# Nanobody design against a DUF3617 domain-containing protein

The binder covers a methionine-rich, largely hydrophobic surface of a DUF3617 domain-containing protein from Hyphomonadaceae. The site spans strands and loops, and includes several acidic residues and the target's N-terminus. All structures and outcomes here come from computer modelling, not measurement, and real binding may differ.

Target sequence: MKFLIAGTTAALFLAGTAYGESLEINPGEWTYTTSGTMEMMGMNMPVPEESETECVTEEDAVFDSDDIADENCELSLTDSTSTSQTYSMMCDAEGTTMTGEVFISVEDGGNSVALTTSMQGETEMGAMQINVNVAGERIGQCQ

Starting nanobody (VHH): QVQLQESGGGLVQPGGSLRLSCAASGTSSVVDIYGWYRQAPGKERELVASIFFNGTIHYAESVEGRFTISRDNVKNTLYLQMNSLKPEDTAMYYCRDIIRGSWGQGTQVTVSS

Co-folded model of the target and the binder:
């Protein structure tokens, strides 16, 4: 996951408890496919579609907000169901301010995950819009 | 955070060439923009070249045709080839991850006869 999406412990599920619980996925071997676009200065630049395979252990089988956020970003849970979460996100790094929304859903009994990130902001090169999608699917046991 | 380390600066005569490198370590991003900036004594930092994740490149007018930015995605390294150097190119050169705002520590380029 190139947006720093890595599994962490269940400890973060407490931070979002007012609206729901941490999303759970089944441990095993997972394939993640990333796609998206960046719009800047009137140009629409597609992200090359890439796939990666990773082993998800039982320890890492809880999807939470630490799997999404860069350390320069603050996430706030805005909606939650038993299978989905929506976050608002604000990132502020010297000279660059980005705001956005992250939507996560888990389907197929914990064997499929979809993550959609939409961010916009200002840089010294101008305004930009970023949209990234990640589709994850469990394909079997870890090797 | 991404960590950035520049190298390749030095002293060169007018008309000479230098190749700067910037090694990036830490977590990469699917969507990024890297840039080379320079700061001459008493002046503000200025962007001289940038490269987007899709290979799109932009140059400042003062360096276009003389400087070439490139990146090696396998080595996670950014390059700036500087040809036909002028005394006005004398500056501290920095690489930057423009979206994350991270800066390298800089490498000095001095163009003097």

Residues are numbered sequentially along each chain, without an antibody numbering scheme. All mutations are in the binder. Each candidate is built on, and compared with, the running best, which is initially the starting nanobody.

## 1. Position 58

The mutation p.His58Lys is predicted to be advantageous. In CDR2, His58 has no stable contact with the target, whereas Lys58 lies against the target's Met41. Lysine's long aliphatic stem probably suits a methionine neighbour. Elsewhere, binder Thr56 gains contact with target Met43 and the backbone of binder Gln1 hydrogen-bonds to target Asp70, while binder Phe52 loses target Met38. This candidate becomes the running best.

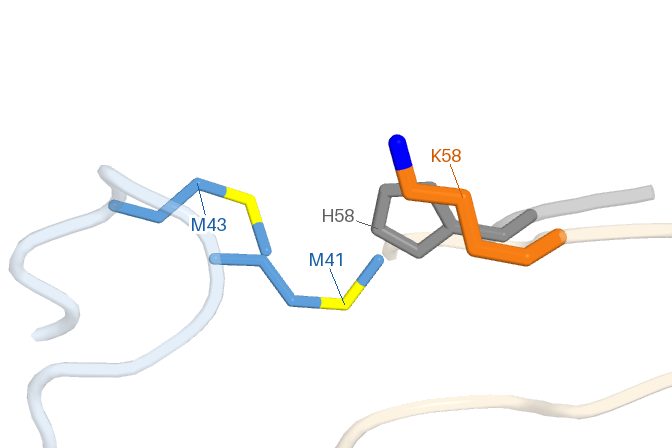
Close-up of p.His58Lys, with the old side chain in gray, the new one in orange and the target's Met41 and Met43 in blue. The close-ups each come from a single predicted structure, whose polar contacts are dashed; the description keeps to bonds found in a majority of the models.

## 2. Positions 53 and 98

Together, p.Phe53Leu + p.Ile98Leu are far inferior by the score. Phe53 in CDR2 rests on the target's Met38, Met45, Val47 and Pro48. Ile98 in CDR3 lies against target Thr123 and Met125, and its backbone hydrogen-bonds to target Thr96. The model cannot place the variant reliably. Both positions stay hydrophobic, so shape may be the issue, though either mutation could be responsible.

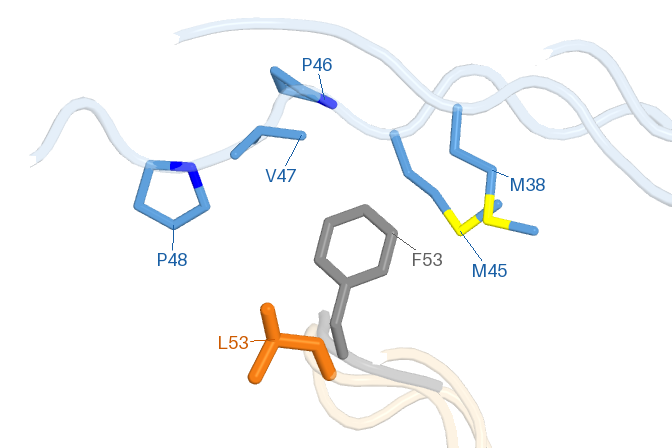
The p.Phe53Leu mutation laid onto the earlier design's pose, with target Met38 and Met45 to Pro48.

## 3. Position 30

With p.Val30Pro the score is about level, so the mutation is predicted to be tolerated. Val30 in CDR1 contacts the target's Thr34 and Val47, and proline keeps only Thr34. Binder Ser50 also loses target Met125. Another compact, nonpolar residue appears to fit here, but it brings no gain and Val30 stays.

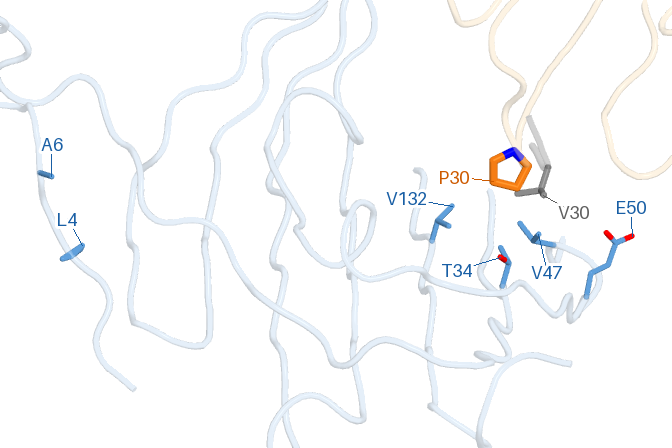
Position 30 in p.Val30Pro, shown with target residues including Thr34, Val47 and Val132.

## 4. Positions 29 and 96

The candidate p.Ser29Met + p.Arg96Asn underperforms by a wide margin in silico. Ser29 in CDR1 only grazes the target's Leu4 and Ile5. Arg96 in CDR3 forms a salt bridge with target Glu124 and hydrogen-bonds to target Thr96 and the backbone of target Glu94. No dependable complex emerges for the variant. Asparagine lacks arginine's charge and reach, which is a plausible cause, although Met29 may contribute.

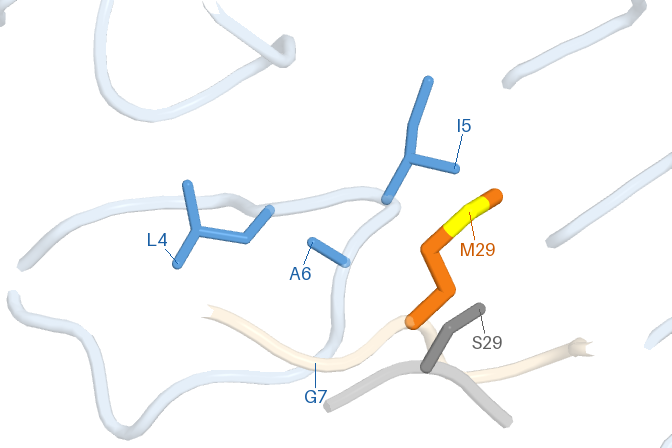
Close-up of p.Ser29Met beside target residues Leu4 to Gly7.

## 5. Position 98

On its own, p.Ile98Tyr gives a much poorer predicted binder. Ile98 sits against the target's Thr123 and Met125 while its backbone bonds to target Thr96, and with tyrosine the docking becomes uncertain. A large, rigid ring may not fit the space that isoleucine occupies, and could pull that backbone out of position.

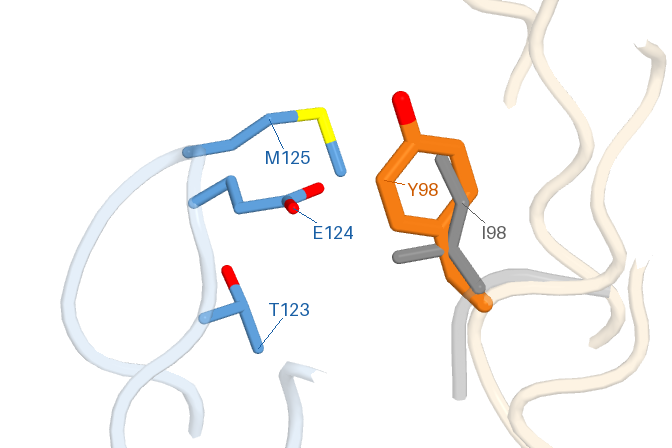
The p.Ile98Tyr mutation next to target Thr123, Glu124 and Met125.

## 6. Positions 29 and 57

The pair p.Ser29Thr + p.Ile57Thr outperforms the running best in silico. Where Ser29 brushes the target's Leu4 and Ile5, Thr29 settles against Leu4, perhaps helped by its extra methyl group. Position 57 in CDR2 has no lasting target contact with either residue, though neighbouring Lys58 now reaches target Met43. The gain cannot be assigned to one mutation, and both are carried forward.

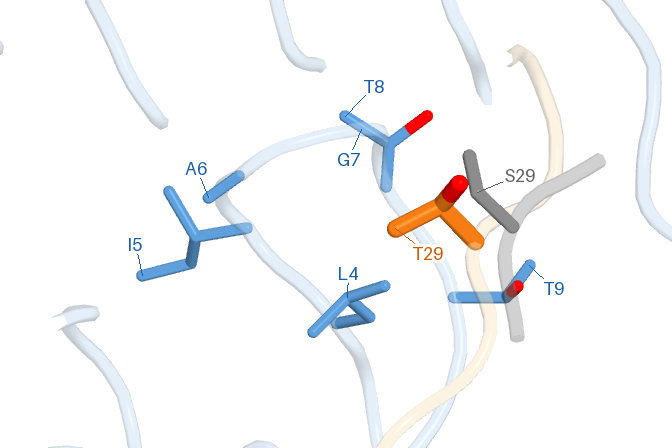
Close-up of p.Ser29Thr with the target segment from Leu4 to Thr9.

## 7. Positions 29 and 100

By the score, p.Thr29Ser + p.Arg100Ser is inferior. Returning to Ser29 trades contact with the target's Leu4 for a slight touch on its Ile5 and Ala6. In CDR3, Arg100 forms a salt bridge with target Asp70, whereas the short, neutral Ser100 only skims target Asn72 and Ala93. Either loss could account for the decline.

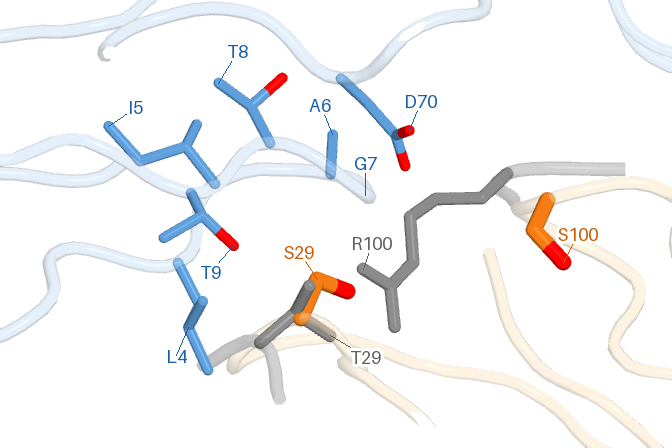
The mutations p.Thr29Ser + p.Arg100Ser, with target Leu4 to Thr9 and Asp70.

## 8. Positions 30 and 31

The combination p.Val30Gln + p.Val31Gly is predicted to be severely damaging. In CDR1, Val30 meets the target's Thr34 and Val47, and Val31 meets its Met38 and Ile130. The variant has no trustworthy placement. Glutamine brings a polar amide to a mostly nonpolar patch and glycine removes a side chain, so the pair probably undermines the loop's hydrophobic fit.

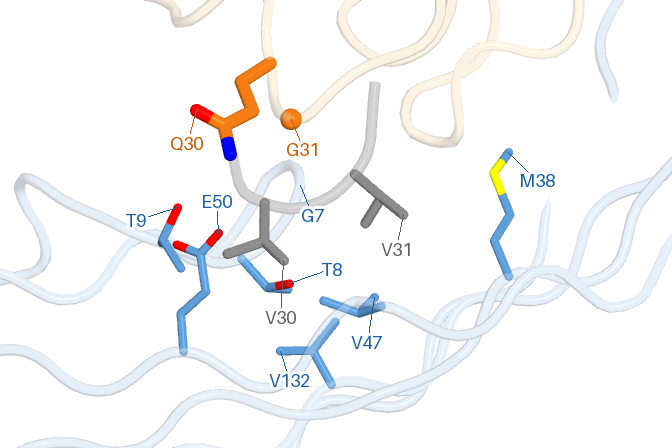
The pair p.Val30Gln + p.Val31Gly laid onto the earlier design's pose, near target Met38, Val47 and Val132.

## 9. Position 53

The single mutation p.Phe53His yields a poorer predicted binder. Phe53 covers the target's Met38 and the stretch from Met45 to Pro48. Histidine keeps Met38 and Val47 and hydrogen-bonds to the backbone of Met45, while binder Phe52 regains target Met38. In this background, the new bond apparently does not repay the nonpolar coverage lost with the smaller ring. Phe53 stays in the running best.

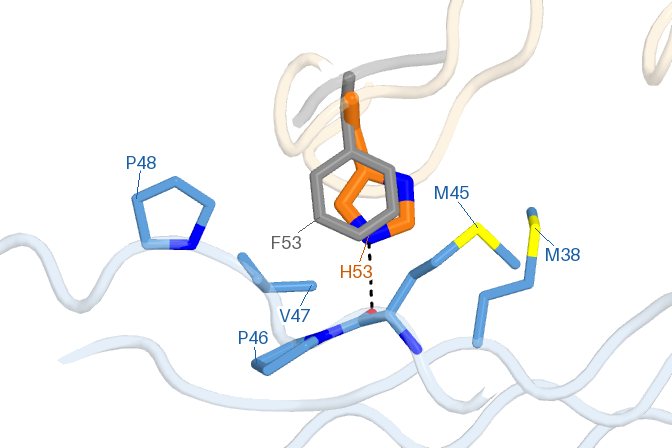
Close-up of p.Phe53His with target Met38, Met45, Pro46, Val47 and Pro48.

## 10. Positions 28 and 99

In silico, p.Ser28Ile + p.Ile99Gln underperforms badly. Position 28 in CDR1 is in marginal contact with the target's Leu4 both before and after. Ile99 in CDR3 nestles among target Met38, Met98 and Met128, whereas Gln99 lies against Met128 and Ile130. Binder Val31 gains target Val47, and binder Thr56 loses target Met43. Placing an amide among hydrophobic side chains is the likelier cost, though it is not tested separately.

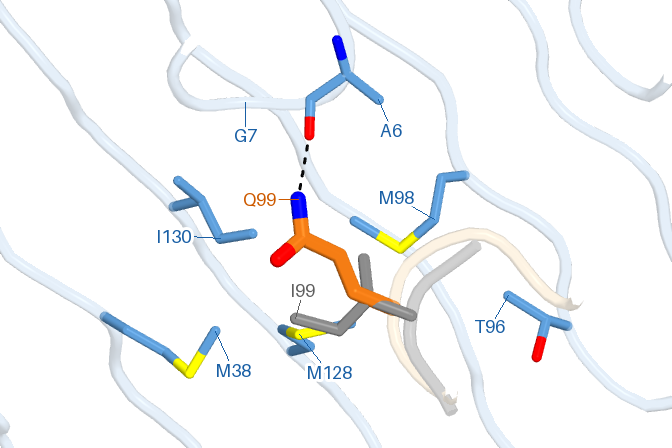
The p.Ile99Gln mutation among target residues including Met38, Met98, Met128 and Ile130.

## 11. Positions 31 and 33

A far poorer predicted binder results from p.Val31Gln + p.Ile33Trp. These CDR1 residues both contact the target's Met38, with Val31 also against its Ile130 and Ile33 against its Met40. The model finds no convincing arrangement for the variant. Glutamine's polarity, tryptophan's bulk or both may be incompatible with this hydrophobic centre.

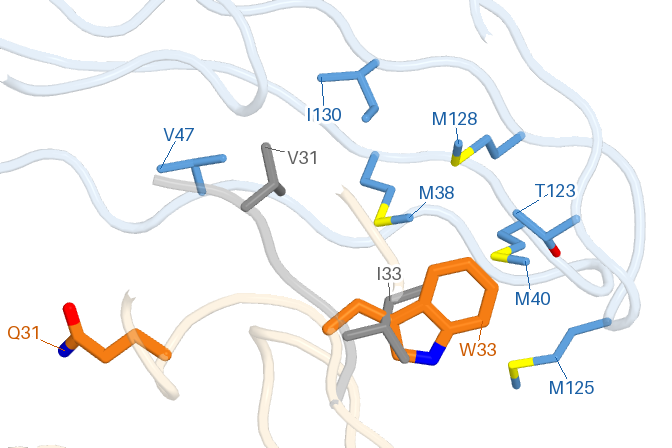
The pair p.Val31Gln + p.Ile33Trp laid onto the earlier design's pose, with target Met38, Met40, Met125 and Ile130.

## 12. Positions 28 and 29

The candidate p.Ser28Val + p.Thr29Ser is inferior by the score. Ser28 grazes the target's Leu4, and Val28 makes no consistent contact. Ser29 gives up threonine's firmer contact with that leucine and only brushes target Leu4, Ala6 and Gly7. As in candidate 7, the decline fits a useful role for Thr29, but a second mutation again clouds the comparison.

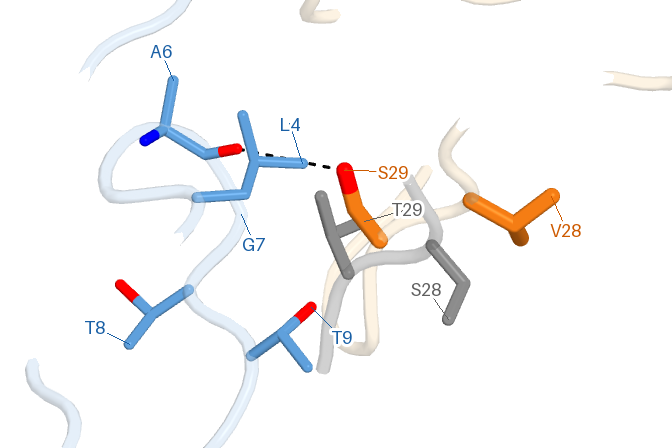
Close-up of p.Ser28Val + p.Thr29Ser beside target Leu4 and Ala6 to Thr9.

## 13. Positions 53 and 99

Combined, p.Phe53His + p.Ile99Leu are superior by the score. His53 again exchanges phenylalanine's broad coverage for contact with the target's Met38 and Val47 and a hydrogen bond to its Met45 backbone. Leu99 keeps isoleucine's contacts with target Met38 and Met128, but not Met98.

The surrounding interface also shifts. Binder Ile33 gains target Met125 as binder Ser50 and Ile98 lose it. Binder Phe52 swaps target Met43 for Met38, and binder Thr56 gains target Met45.

This candidate differs from candidate 9 only at position 99, so leucine makes the difference when His53 is present. Its branching may let the loops settle more favorably, although its own contacts do not explain the gain. Whether His53 helps alongside it is untested. Both mutations enter the running best.

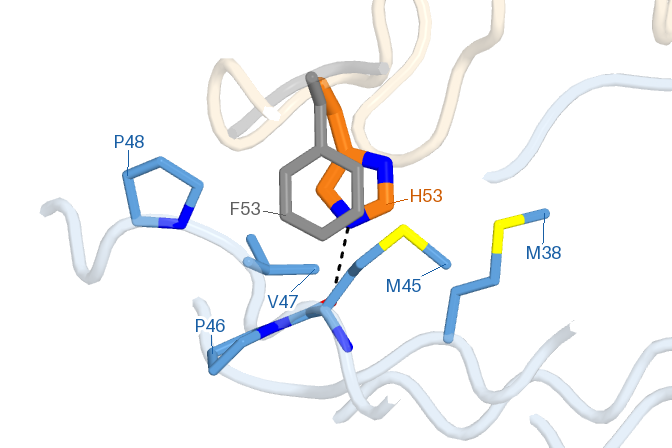
The p.Phe53His mutation in this candidate, with target Met38 and Met45 to Pro48.

## 14. Positions 27 and 54

The mutations p.Thr27Ile + p.Asn54Phe are predicted to be highly damaging. Thr27 in CDR1 scarcely reaches the target's Lys2, while Asn54 in CDR2 rests against target Met45. The variant's position on the target is poorly defined. Phenylalanine might crowd the site, or the CDR2 turn may rely on the backbone shapes that asparagine readily adopts. An effect of Ile27 cannot be excluded.

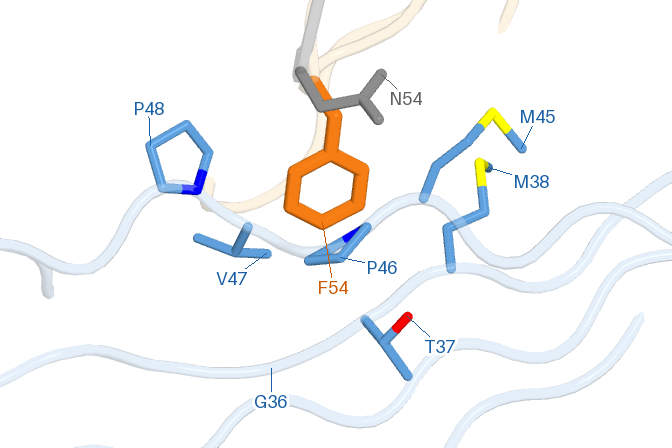
The p.Asn54Phe mutation laid onto the earlier design's pose, near target Met38 and Met45 to Pro48.

## 15. Position 53

Alone, p.His53Leu falls far below the running best by the score. His53 contacts the target's Met38 and Val47 and bonds to its Met45 backbone, and with leucine the model cannot settle on a complex. Losing the hydrogen bond is unlikely to be the whole reason, because phenylalanine also lacks it and docks well. Together with candidate 2, this suggests that the site prefers a flat ring.

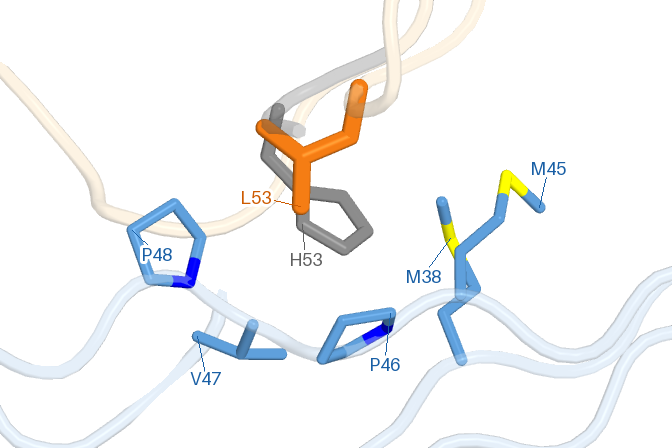
Close-up of p.His53Leu with target Met38, Met45, Pro46, Val47 and Pro48.

## 16. Positions 56 and 101

The pair p.Thr56Lys + p.Gly101Arg strongly underperforms in silico. Thr56 in CDR2 lies against the target's Met43 and Met45, and Gly101 in CDR3 just reaches its Ala93 and Glu94. The variant cannot be docked with confidence. Both mutations replace small residues with long, charged ones, which may crowd the interface, and losing glycine could also strain CDR3.

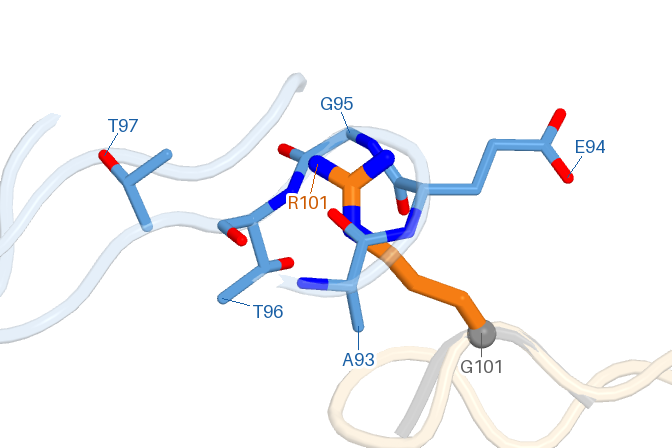
The p.Gly101Arg mutation laid onto the earlier design's pose, beside target Ala93 to Thr97.

## 17. Positions 99 and 100

With p.Leu99Lys + p.Arg100Gly, the design is a much poorer predicted binder. Leu99 contacts the target's Met38 and Met128. In the current running best, Arg100 lies along target Met1 and its backbone hydrogen-bonds to target Asn72. No reliable binding mode is found for the variant. A charge among methionines is probably costly, and glycine may loosen the loop as well as removing a side-chain contact.

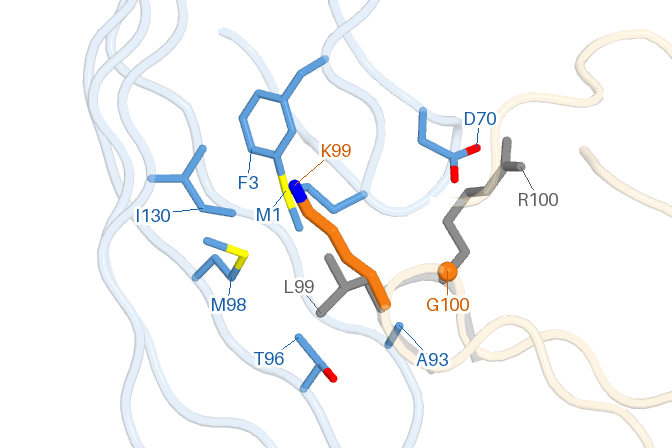
The pair p.Leu99Lys + p.Arg100Gly laid onto the earlier design's pose, with target Met1, Met38, Asp70 and Met98.

## 18. Positions 99 and 100

The candidate p.Leu99Phe + p.Arg100Leu is greatly inferior by the score. Phe99 keeps the target's Met128 but exchanges Met38 for Ile130. Leu100 loses arginine's contact with target Met1 and the backbone bond to target Asn72, and only skims target Asp70, Asn72 and Ala93.

Further away, binder His53 loses target Val47 and its hydrogen bond to target Met45, and binder Val30 loses target Val132. New contacts from binder Val31, His53 and Ile98 to target Val47, Pro48 and Met125, respectively, do not compensate. The pair appears to shift the fit across the interface, and the two effects cannot be separated.

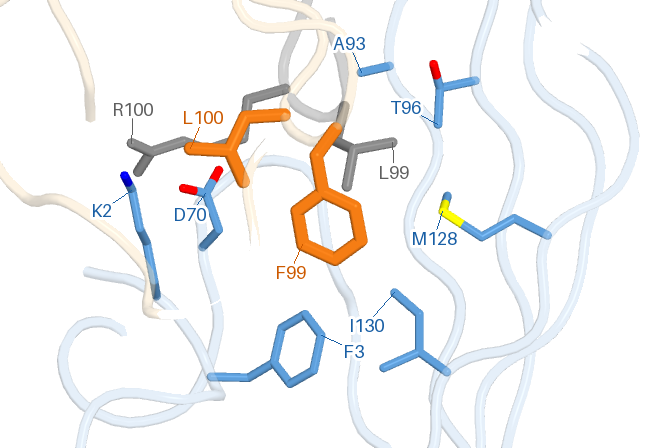
Close-up of p.Leu99Phe + p.Arg100Leu with target residues including Asp70, Ala93, Met128 and Ile130.

## The final design

Candidate 13 is the best overall. It carries p.Ser29Thr + p.Phe53His + p.Ile57Thr + p.His58Lys + p.Ile99Leu, is a far better predicted binder than the starting nanobody, and has a confidently modelled interface.

Final sequence: QVQLQESGGGLVQPGGSLRLSCAASGTSTVVDIYGWYRQAPGKERELVASIFHNGTTKYAESVEGRFTISRDNVKNTLYLQMNSLKPEDTAMYYCRDILRGSWGQGTQVTVSS

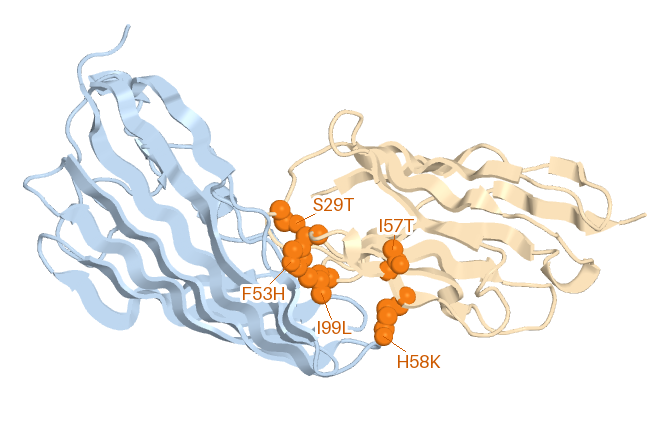
The whole final complex, with the target in pale blue, the binder in pale orange and the side chains that differ from the start as orange spheres.

## What the target wants from a binder

The predictions favor a close hydrophobic fit around the target's Met38, which binder Val31, Ile33, Phe52, His53 and Leu99 all contact. Medium-sized aliphatic residues suit positions 31, 33 and 99, and a ring suits 53, where histidine is best supported in combination with Leu99. Binder Asn54, Thr56 and Lys58 extend the coverage over target Met41, Met43 and Met45. Near the target's N-terminus, the models favor threonine at binder position 29 and a compact nonpolar residue at 30.

Polar contacts complete the modelled interface. Binder Arg96 and framework Tyr37 engage target Glu124, and Arg96 and framework Trp103 bond to target Glu94. The backbones of binder Ile98 and Arg100 bond to target Thr96 and Asn72, and the predictions favor keeping both residues and Arg96.

The clearest mutations to avoid, each tested alone, are leucine at 53 and tyrosine at 98. Paired mutations also argue, less directly, against polar or charged residues at 30, 31 and 99, added bulk at 33, 54, 56, 99 and 101, and removal of the arginine at 96 or 100.